# Substitutions in a minibinder against a Phycisphaerae exonuclease domain

The target is an exonuclease domain-containing protein from Phycisphaerae. Its site consists largely of loops and a stretch of helix, with lysines and arginines surrounding a phenylalanine.

Target sequence: MQTSLIHDYKLGAIVDVETTGMNPRNGDEVVEIGIILFRYNAINHDGVEIVETYQGLREPTDPIPYGVIRVHGITDDMVRGKTLDYNKMESIFDRADFVVAHNKGFDYKFLEVLVPMSIDRPWKCSCFGIKWVKKHGLKNRRLGTLRDYFGIAHDEAHRALADCEVVLEALKRPRYLEELLK

Starting binder, 66 residues: MDDDEDLDFIDEFADAISRNGGDDEPELMDLLQDMDDDQLIEAAKEFYENKIGFSDLAKFLKELLQ

Here is the predicted structure of the unmutated complex.
């Protein structure tokens, strides 16, 4: 591990969830979570490195709606009997100086219920917090478009951690990380 | 409005939809992801300045994307 001269690195946590629906207030629940804790040089926003990752599946109260299964591919069989490691997730969020999600309002609502201490951190949006289209020339701000732009192979699983890796790849570019944090 | 102010305005707009959009949130967020920054600013101005409801906002977003 390369240490900065004055310990000027900071830590961010990227989070992504797959769910049974769009709103926890309607009883929708998390069925998969992915988290990447990364460090970066806070002076120049370079040197992004993974510190720790977490991925887990979670059995929801009710069967996953078929329309939702078609979107993310996570079935009732895959989640049967699965529980999350809350101590691990809390340890990651406790070390993070901020949290990042693509379209953060979605993930924030679920994390407020699932891992309440996570909302004690500032949240940043990789979708709306960066001028992807006009300034940087992408077709749109969808995560799939970012995946294609950065040349990351499409993963049939569409798993939460794989989506976090797309965001991480974007943030490895200092110009995007700097824009996100302003 | 400079780049930092634009991003703050866009972020606050998207958050308002996520928090308060209710049944309209899925369609609205899907539409917003296809927009450029000028379109997002225009949509936010329409929403806040004219105090339109979320279903009317969805119609406005569709017109902007045409």
């Amino acid at each position: 591990m390369q240490t900065s001269l004055i310990h000027d690195y900071k830590l961010g946590a990227i989070v992504d969830v797959e769910t049974t629906g769009m709103n926890p207030r309607n009883g929708d629940e998390v069925v998969e979570i992915g988290i990447i804790l990364f460090r970066y040089n806070a002076i120049n926003h370079d040197g992004v490195e993974i510190v720790e990752t977490y991925q887990g599946l979670r059995e929801p109260t009710d069967p996953i709606p078929y329309g939702v299964i078609r979107v993310h591919g996570i079935t009732d069989d895959m989640v049967r009997g699965k529980t999350l490691d809350y101590n691990k997730m809390e340890s990651i969020f406790d070390r993070a100086d901020f949290v990042v999600a693509h379209n953060k309002g979605f993930d924030y609502k679920f994390l407020e219920v699932l891992v309440p201490m996570s909302i004690d951190r500032p949240w940043k949006c990789s979708c709306f917090g960066i001028k992807w289209v006009k300034k940087h020339g992408l077709k749109n701000r969808r995560l799939g478009t970012l995946r294609d732009y950065f040349g990351i192979a499409h993963d049939e699983a569409h798993r939460a951690l794989a989506d976090c890796e797309v965001v991480l790849e974007a943030l490895k570019r200092p110009r995007y990380l700097e824009e996100l944090l302003k | 409005m400079d780049d930092d102010e634009d991003l703050d305005f866009i972020d606050e707009f998207a958050d308002a939809i996520s928090r308060n959009g209710g049944d309209d949130e899925p369609e609205l967020m899907d539409l917003l992801q296809d927009m450029d920054d000028d379109q997002l600013i225009e949509a936010a101005k329409e929403f806040y300045e004219n105090k339109i409801g979320f279903s009317d906002l969805a119609k406005f977003l569709k017109e902007l994307l045409q």

Every structure and binding change described here is computed rather than measured. Each candidate alters the parent sequence, meaning the best design so far. Residues belong to the binder unless marked as the target's.

## A to Y at position 14, D to L at position 34

A14 rests against target F128, while D34 hydrogen-bonds to target N140 and forms a salt bridge with target R142. Does this pair favour binding?

Result: It strongly disfavours predicted binding, and no reliable pose emerges. Tyrosine may crowd a small space, and leucine cannot supply aspartate's polar bonds.

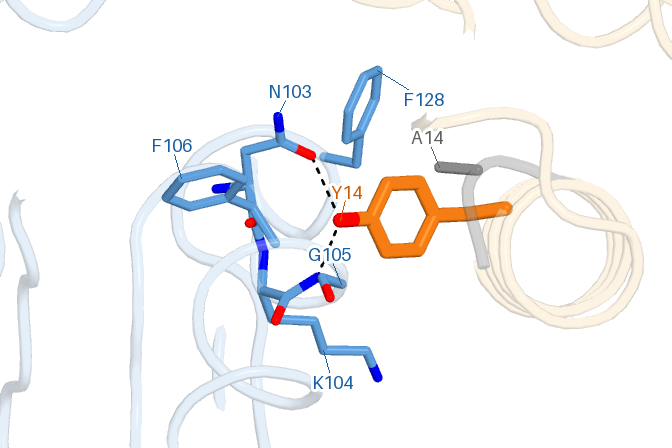
A to Y at position 14, old side chain gray and new orange, with target N103 to F106 and F128 in blue. The close-ups each come from a single predicted structure, whose polar contacts are dashed; the text goes by what most predictions agree on, which may be fewer bonds.

## S to L at position 18, D to E at position 37

S18 touches target G105, and its backbone bonds to target K109. D37 meets target K131 and pairs with target R141. What is the consequence for binding?

Result: Greatly reduced predicted binding. L18 touches target G105 and K109, and E37 gains bonds to the backbone of target W132 to K134. However, Q33 loses its packing against target R141, and D34 its bond to target N140. Leucine's bulk may unsettle the fit.

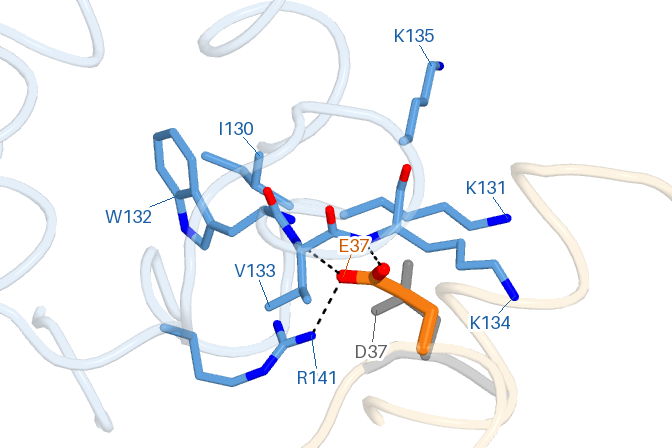
D to E at position 37, with target I130 to K135 and R141.

## D to Y at position 34, M to V at position 35

D34 engages target N140 and R142, and the backbone of M35 bonds to target R141. What happens to the strength of the complex?

Result: It is predicted to weaken sharply, leaving the pose uncertain. Tyrosine removes a charge, and branched valine may strain the binder's loop.

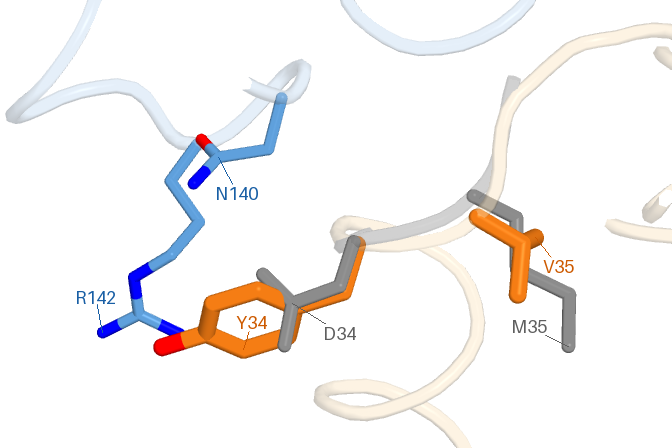
D to Y at position 34 and M to V at position 35, with target N140 and R142.

## L to F at position 7, D to L at position 36

L7 lies against target G129 to K131 and E179; D36, in a loop, touches target V133. Do these substitutions raise binding?

Result: They don't; modelled binding falls steeply, with no dependable pose. The ring may fit poorly, or the lost charge may matter near the target's lysines.

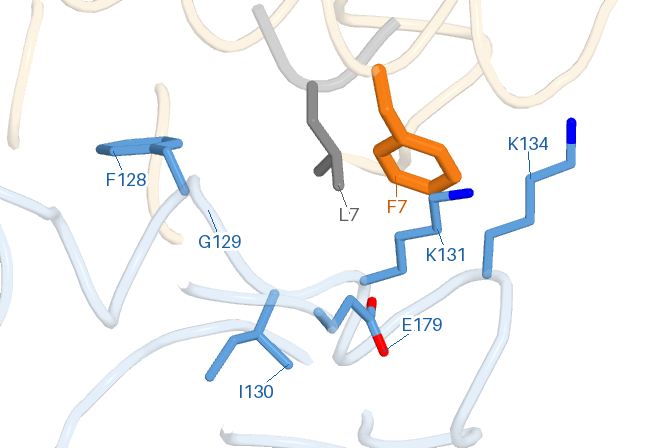
L to F at position 7, with target F128 to K131, K134 and E179.

## E to R at position 25, L to I at position 32

In helix 2, E25 pairs with target K109 and L32 contacts target F128. Is this a gain in affinity?

Result: No, predicted affinity is much lower. R25 bonds to the backbone of target M22 and G105, but the salt bridge is gone. I32 still touches target F128, while M29 leaves it for target F106. Charge reversal and altered packing are both plausible causes.

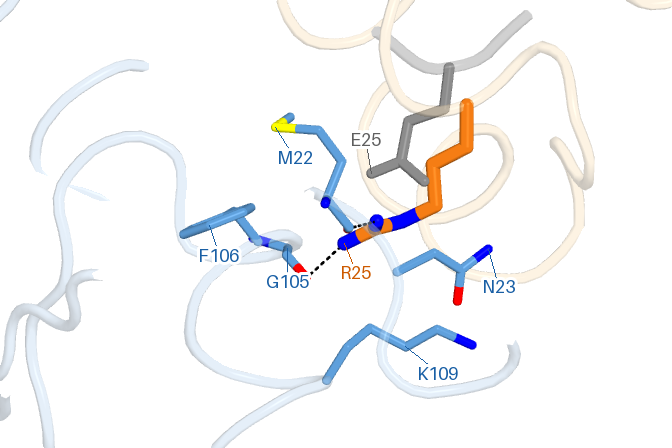
E to R at position 25, with target M22, G105, F106 and K109.

## A to D at position 14, D to R at position 15

In helix 1, A14 faces target F128 and D15 pairs with target K104. True or false: this candidate binds more weakly.

Result: True, it is predicted to be far weaker and cannot be placed reliably. An acid against a ring and an arginine near a lysine are both probably costly.

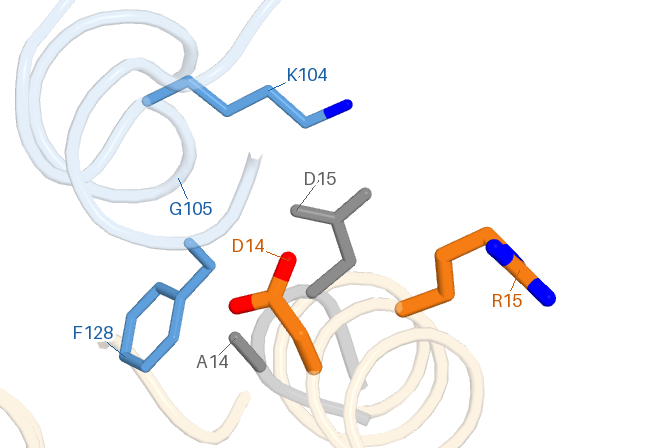
A to D at position 14 and D to R at position 15, with target K104, G105 and F128.

## D to L at position 4, I to E at position 10

D4 touches target K182, and I10 leans on target F128. Is binding favoured or disfavoured?

Result: Predicted binding is heavily disfavoured, and the pose is unresolved. Glutamate likely suits the target's ring poorly, though losing D4 may contribute.

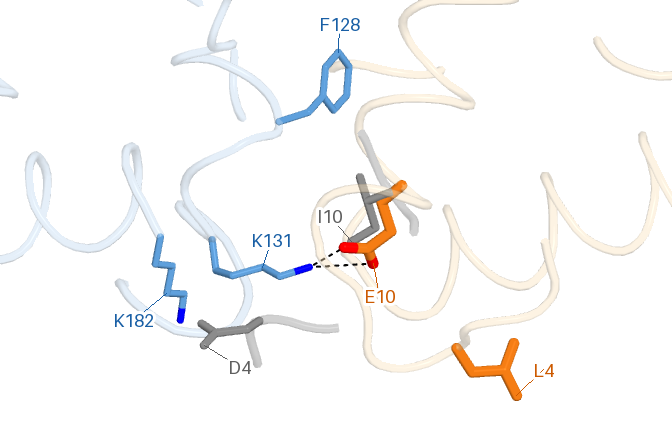
I to E at position 10 and D to L at position 4, with target F128, K131 and K182.

## I to Y at position 10, D to Y at position 37

I10 contacts target F128; D37, in helix 3, meets target K131, K134 and R141. How does binding respond?

Result: Computed binding is greatly reduced, without a trustworthy pose. Either tyrosine may be too bulky, and Y37 cannot form a salt bridge.

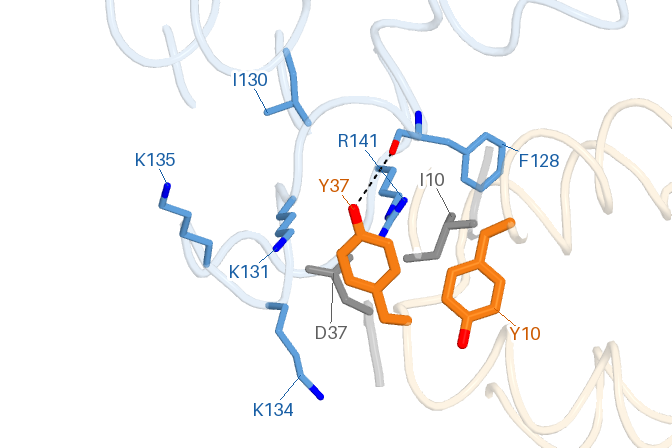
D to Y at position 37 and I to Y at position 10, with target F128, K131, K134 and R141.

## D to E at position 34, K to E at position 59

D34 bonds to target N140 and R142, whereas K59, in helix 4, has no lasting target contact. What does this do to the complex?

Result: It weakens it severely in the prediction, and no clear pose remains. The contacts do not explain why.

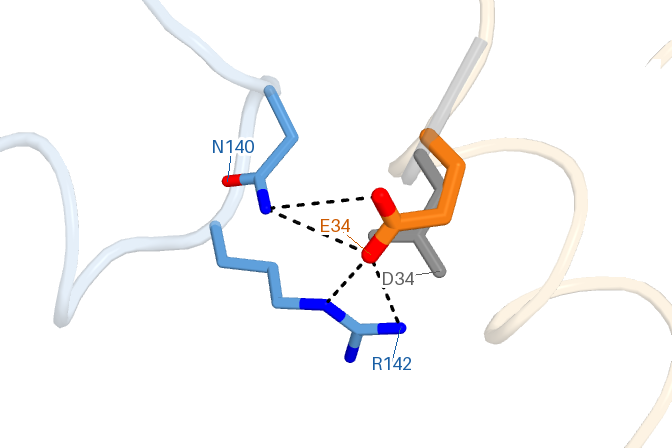
D to E at position 34, with target N140 and R142.

## S to A at position 18, D to Q at position 37

S18 sits against target G105, and D37 pairs with target R141. Does binding rise?

Result: It doesn't; predicted binding drops a long way, and placement is uncertain. Losing serine's hydroxyl, aspartate's charge or both may be responsible.

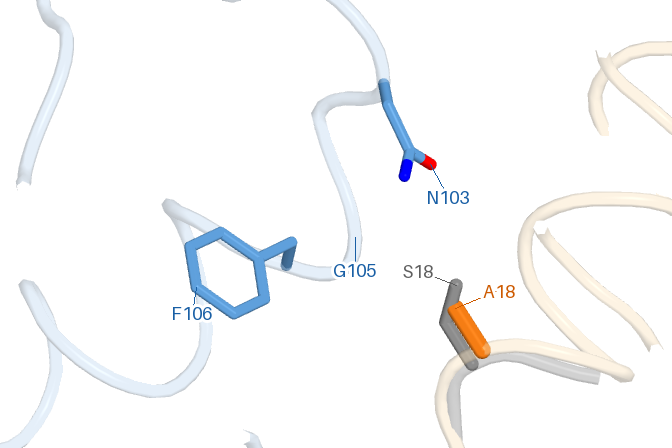
S to A at position 18, laid onto the earlier design's pose, with target N103, G105 and F106.

## M to N at position 29, D to Y at position 36

M29 presses on target F128, and D36 on target V133. Does affinity improve?

Result: No, expected affinity is far lower, with no convincing pose. Short, polar asparagine probably covers the ring poorly, and tyrosine removes an acid near a basic loop.

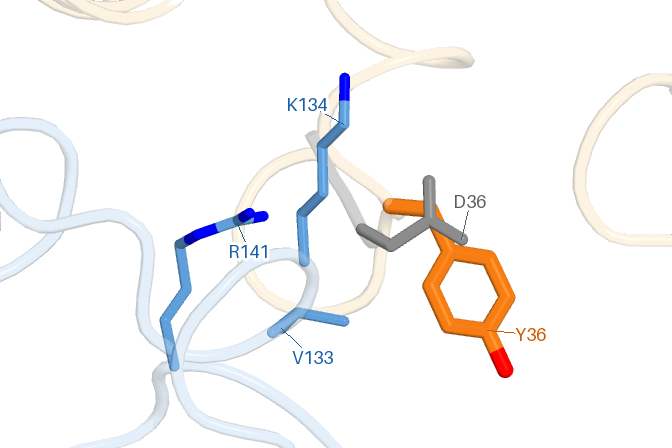
D to Y at position 36, with target V133, K134 and R141.

## Q to M at position 33, D to E at position 34

At the end of helix 2, Q33 lies along target R141 and R142, while D34 bonds to target N140 and R142. True or false: these substitutions weaken the binder.

Result: False, it is predicted to become stronger, and this is the new parent sequence. M33 keeps the backbone bond to target R141 and also reaches target N103 and C127. E34 retains both polar interactions and adds packing against target N140. Elsewhere, S18 gains a bond to target N103, and D15 loses its salt bridge. Fuller packing plausibly explains the gain, though neither substitution is tested alone.

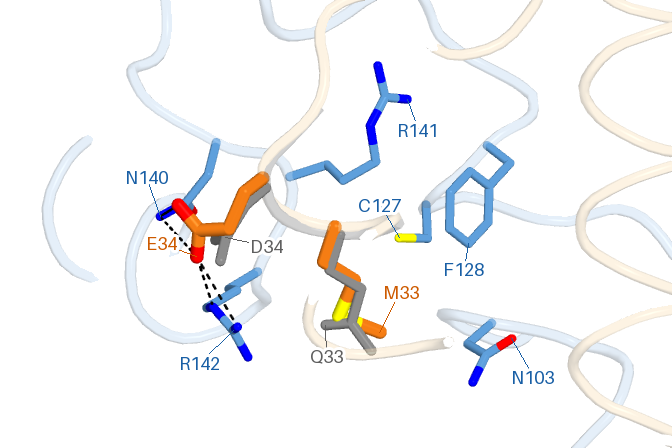
Q to M at position 33 and D to E at position 34, with target N103, C127 and N140 to R142.

## D to Q at position 4, L to T at position 7

D4 now only grazes target K182, and L7 touches target G129, K131 and K182. Does this pair favour or disfavour binding?

Result: It is predicted to do neither, so the parent sequence stays. Q4 bonds to the backbone of target K182, while T7 keeps only target G129. The new bond may offset the lost packing.

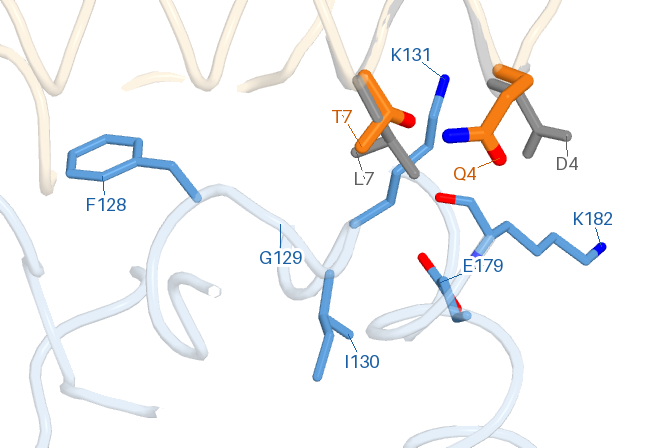
L to T at position 7 and D to Q at position 4, with target F128 to K131, E179 and K182.

## D to F at position 30, D to Q at position 38

D30 forms a salt bridge with target R142, and D38 another with target K134. What becomes of the complex's strength?

Result: Its modelled strength falls sharply. F30 meets target M22, Q38 has no stable partner, and the binder shifts, taking I10 off target F128. New salt bridges form elsewhere but apparently cannot replace the two removed.

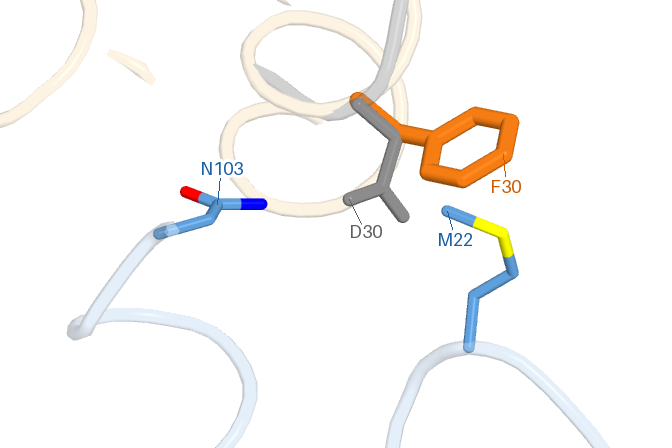
D to F at position 30, the old binder laid onto the new pose, with target M22 and N103.

## L to M at position 32, D to E at position 37

L32 contacts target F128; D37 touches target K131 and pairs with target R141. Does this candidate raise binding?

Result: It does in the prediction, and both substitutions join the parent sequence. M32 stays against target F128. E37 keeps the salt bridge and bonds to the backbone of target W132 to K135, probably thanks to its extra carbon. E37 also appears in the poor candidate carrying L18, so its benefit seems to depend on its surroundings.

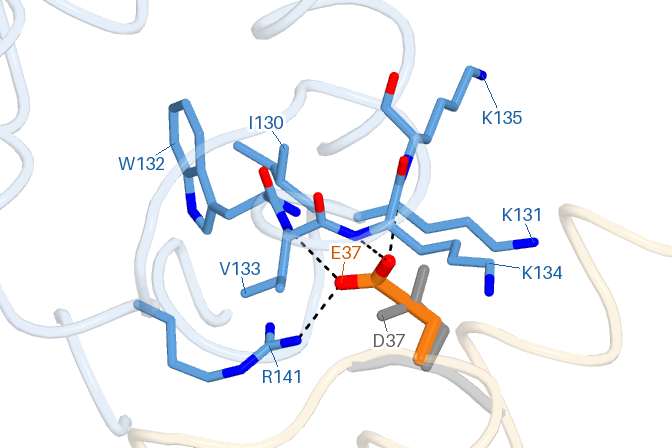
D to E at position 37, with target I130 to K135 and R141.

## S to N at position 18, E to Q at position 25

S18 contacts target N103, G105 and K109. E25 touches target M22 and pairs with target K109. Is affinity gained?

Result: No, predicted affinity is about unchanged, and the parent sequence stays. N18 preserves serine's contacts, Q25 makes no persistent ones, and D23 gains a bond to target N23. The salt bridge at position 25 appears dispensable here.

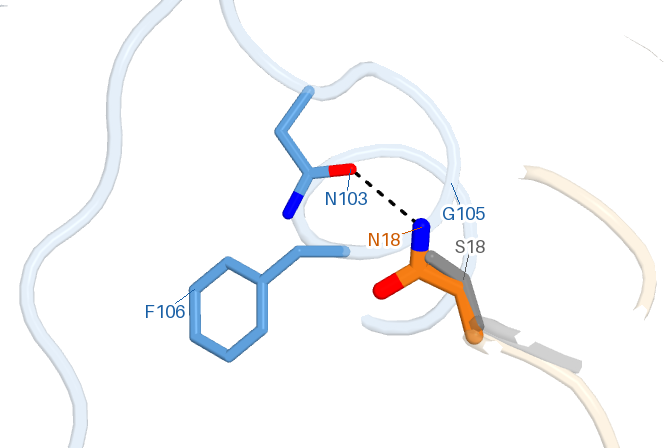
S to N at position 18, with target N103, G105 and F106.

## The final design and what the target wants

The best design carries Q to M at position 33 and D to E at position 34, then L to M at position 32 and D to E at position 37. It is predicted to bind far better than the start, with a confidently modelled interface.

Final sequence: MDDDEDLDFIDEFADAISRNGGDDEPELMDLMMEMDEDQLIEAAKEFYENKIGFSDLAKFLKELLQ

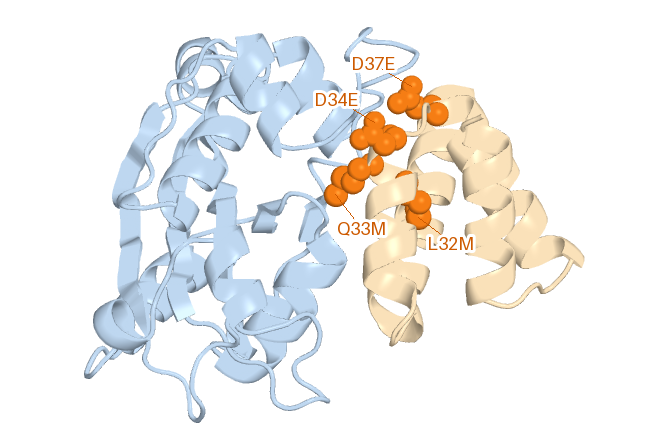
The final complex, target pale blue and binder pale orange, with side chains that differ from the start as orange spheres.

The predictions favour a nonpolar cradle for target F128, built from I10, a small A14, M29, M32 and L40, with M33 reaching target N103 and C127. Around it they favour acids: D3 and D6 for target K131, D11 for target K104, D30 and E34 for target R142, and D38 for target K134. At position 37, glutamate reaches both target R141 and the nearby loop backbone. Position 18 appears to prefer a small polar side chain, while positions 4, 7 and 25 tolerate some neutral polar replacements.

The predictions disfavour candidates that put charged, polar or bulky aromatic residues in the cradle, face the target's lysines with arginine, or strip acids from positions 30, 34 and 36 to 38. Because every substitution comes paired with another, these preferences for single positions remain inferences.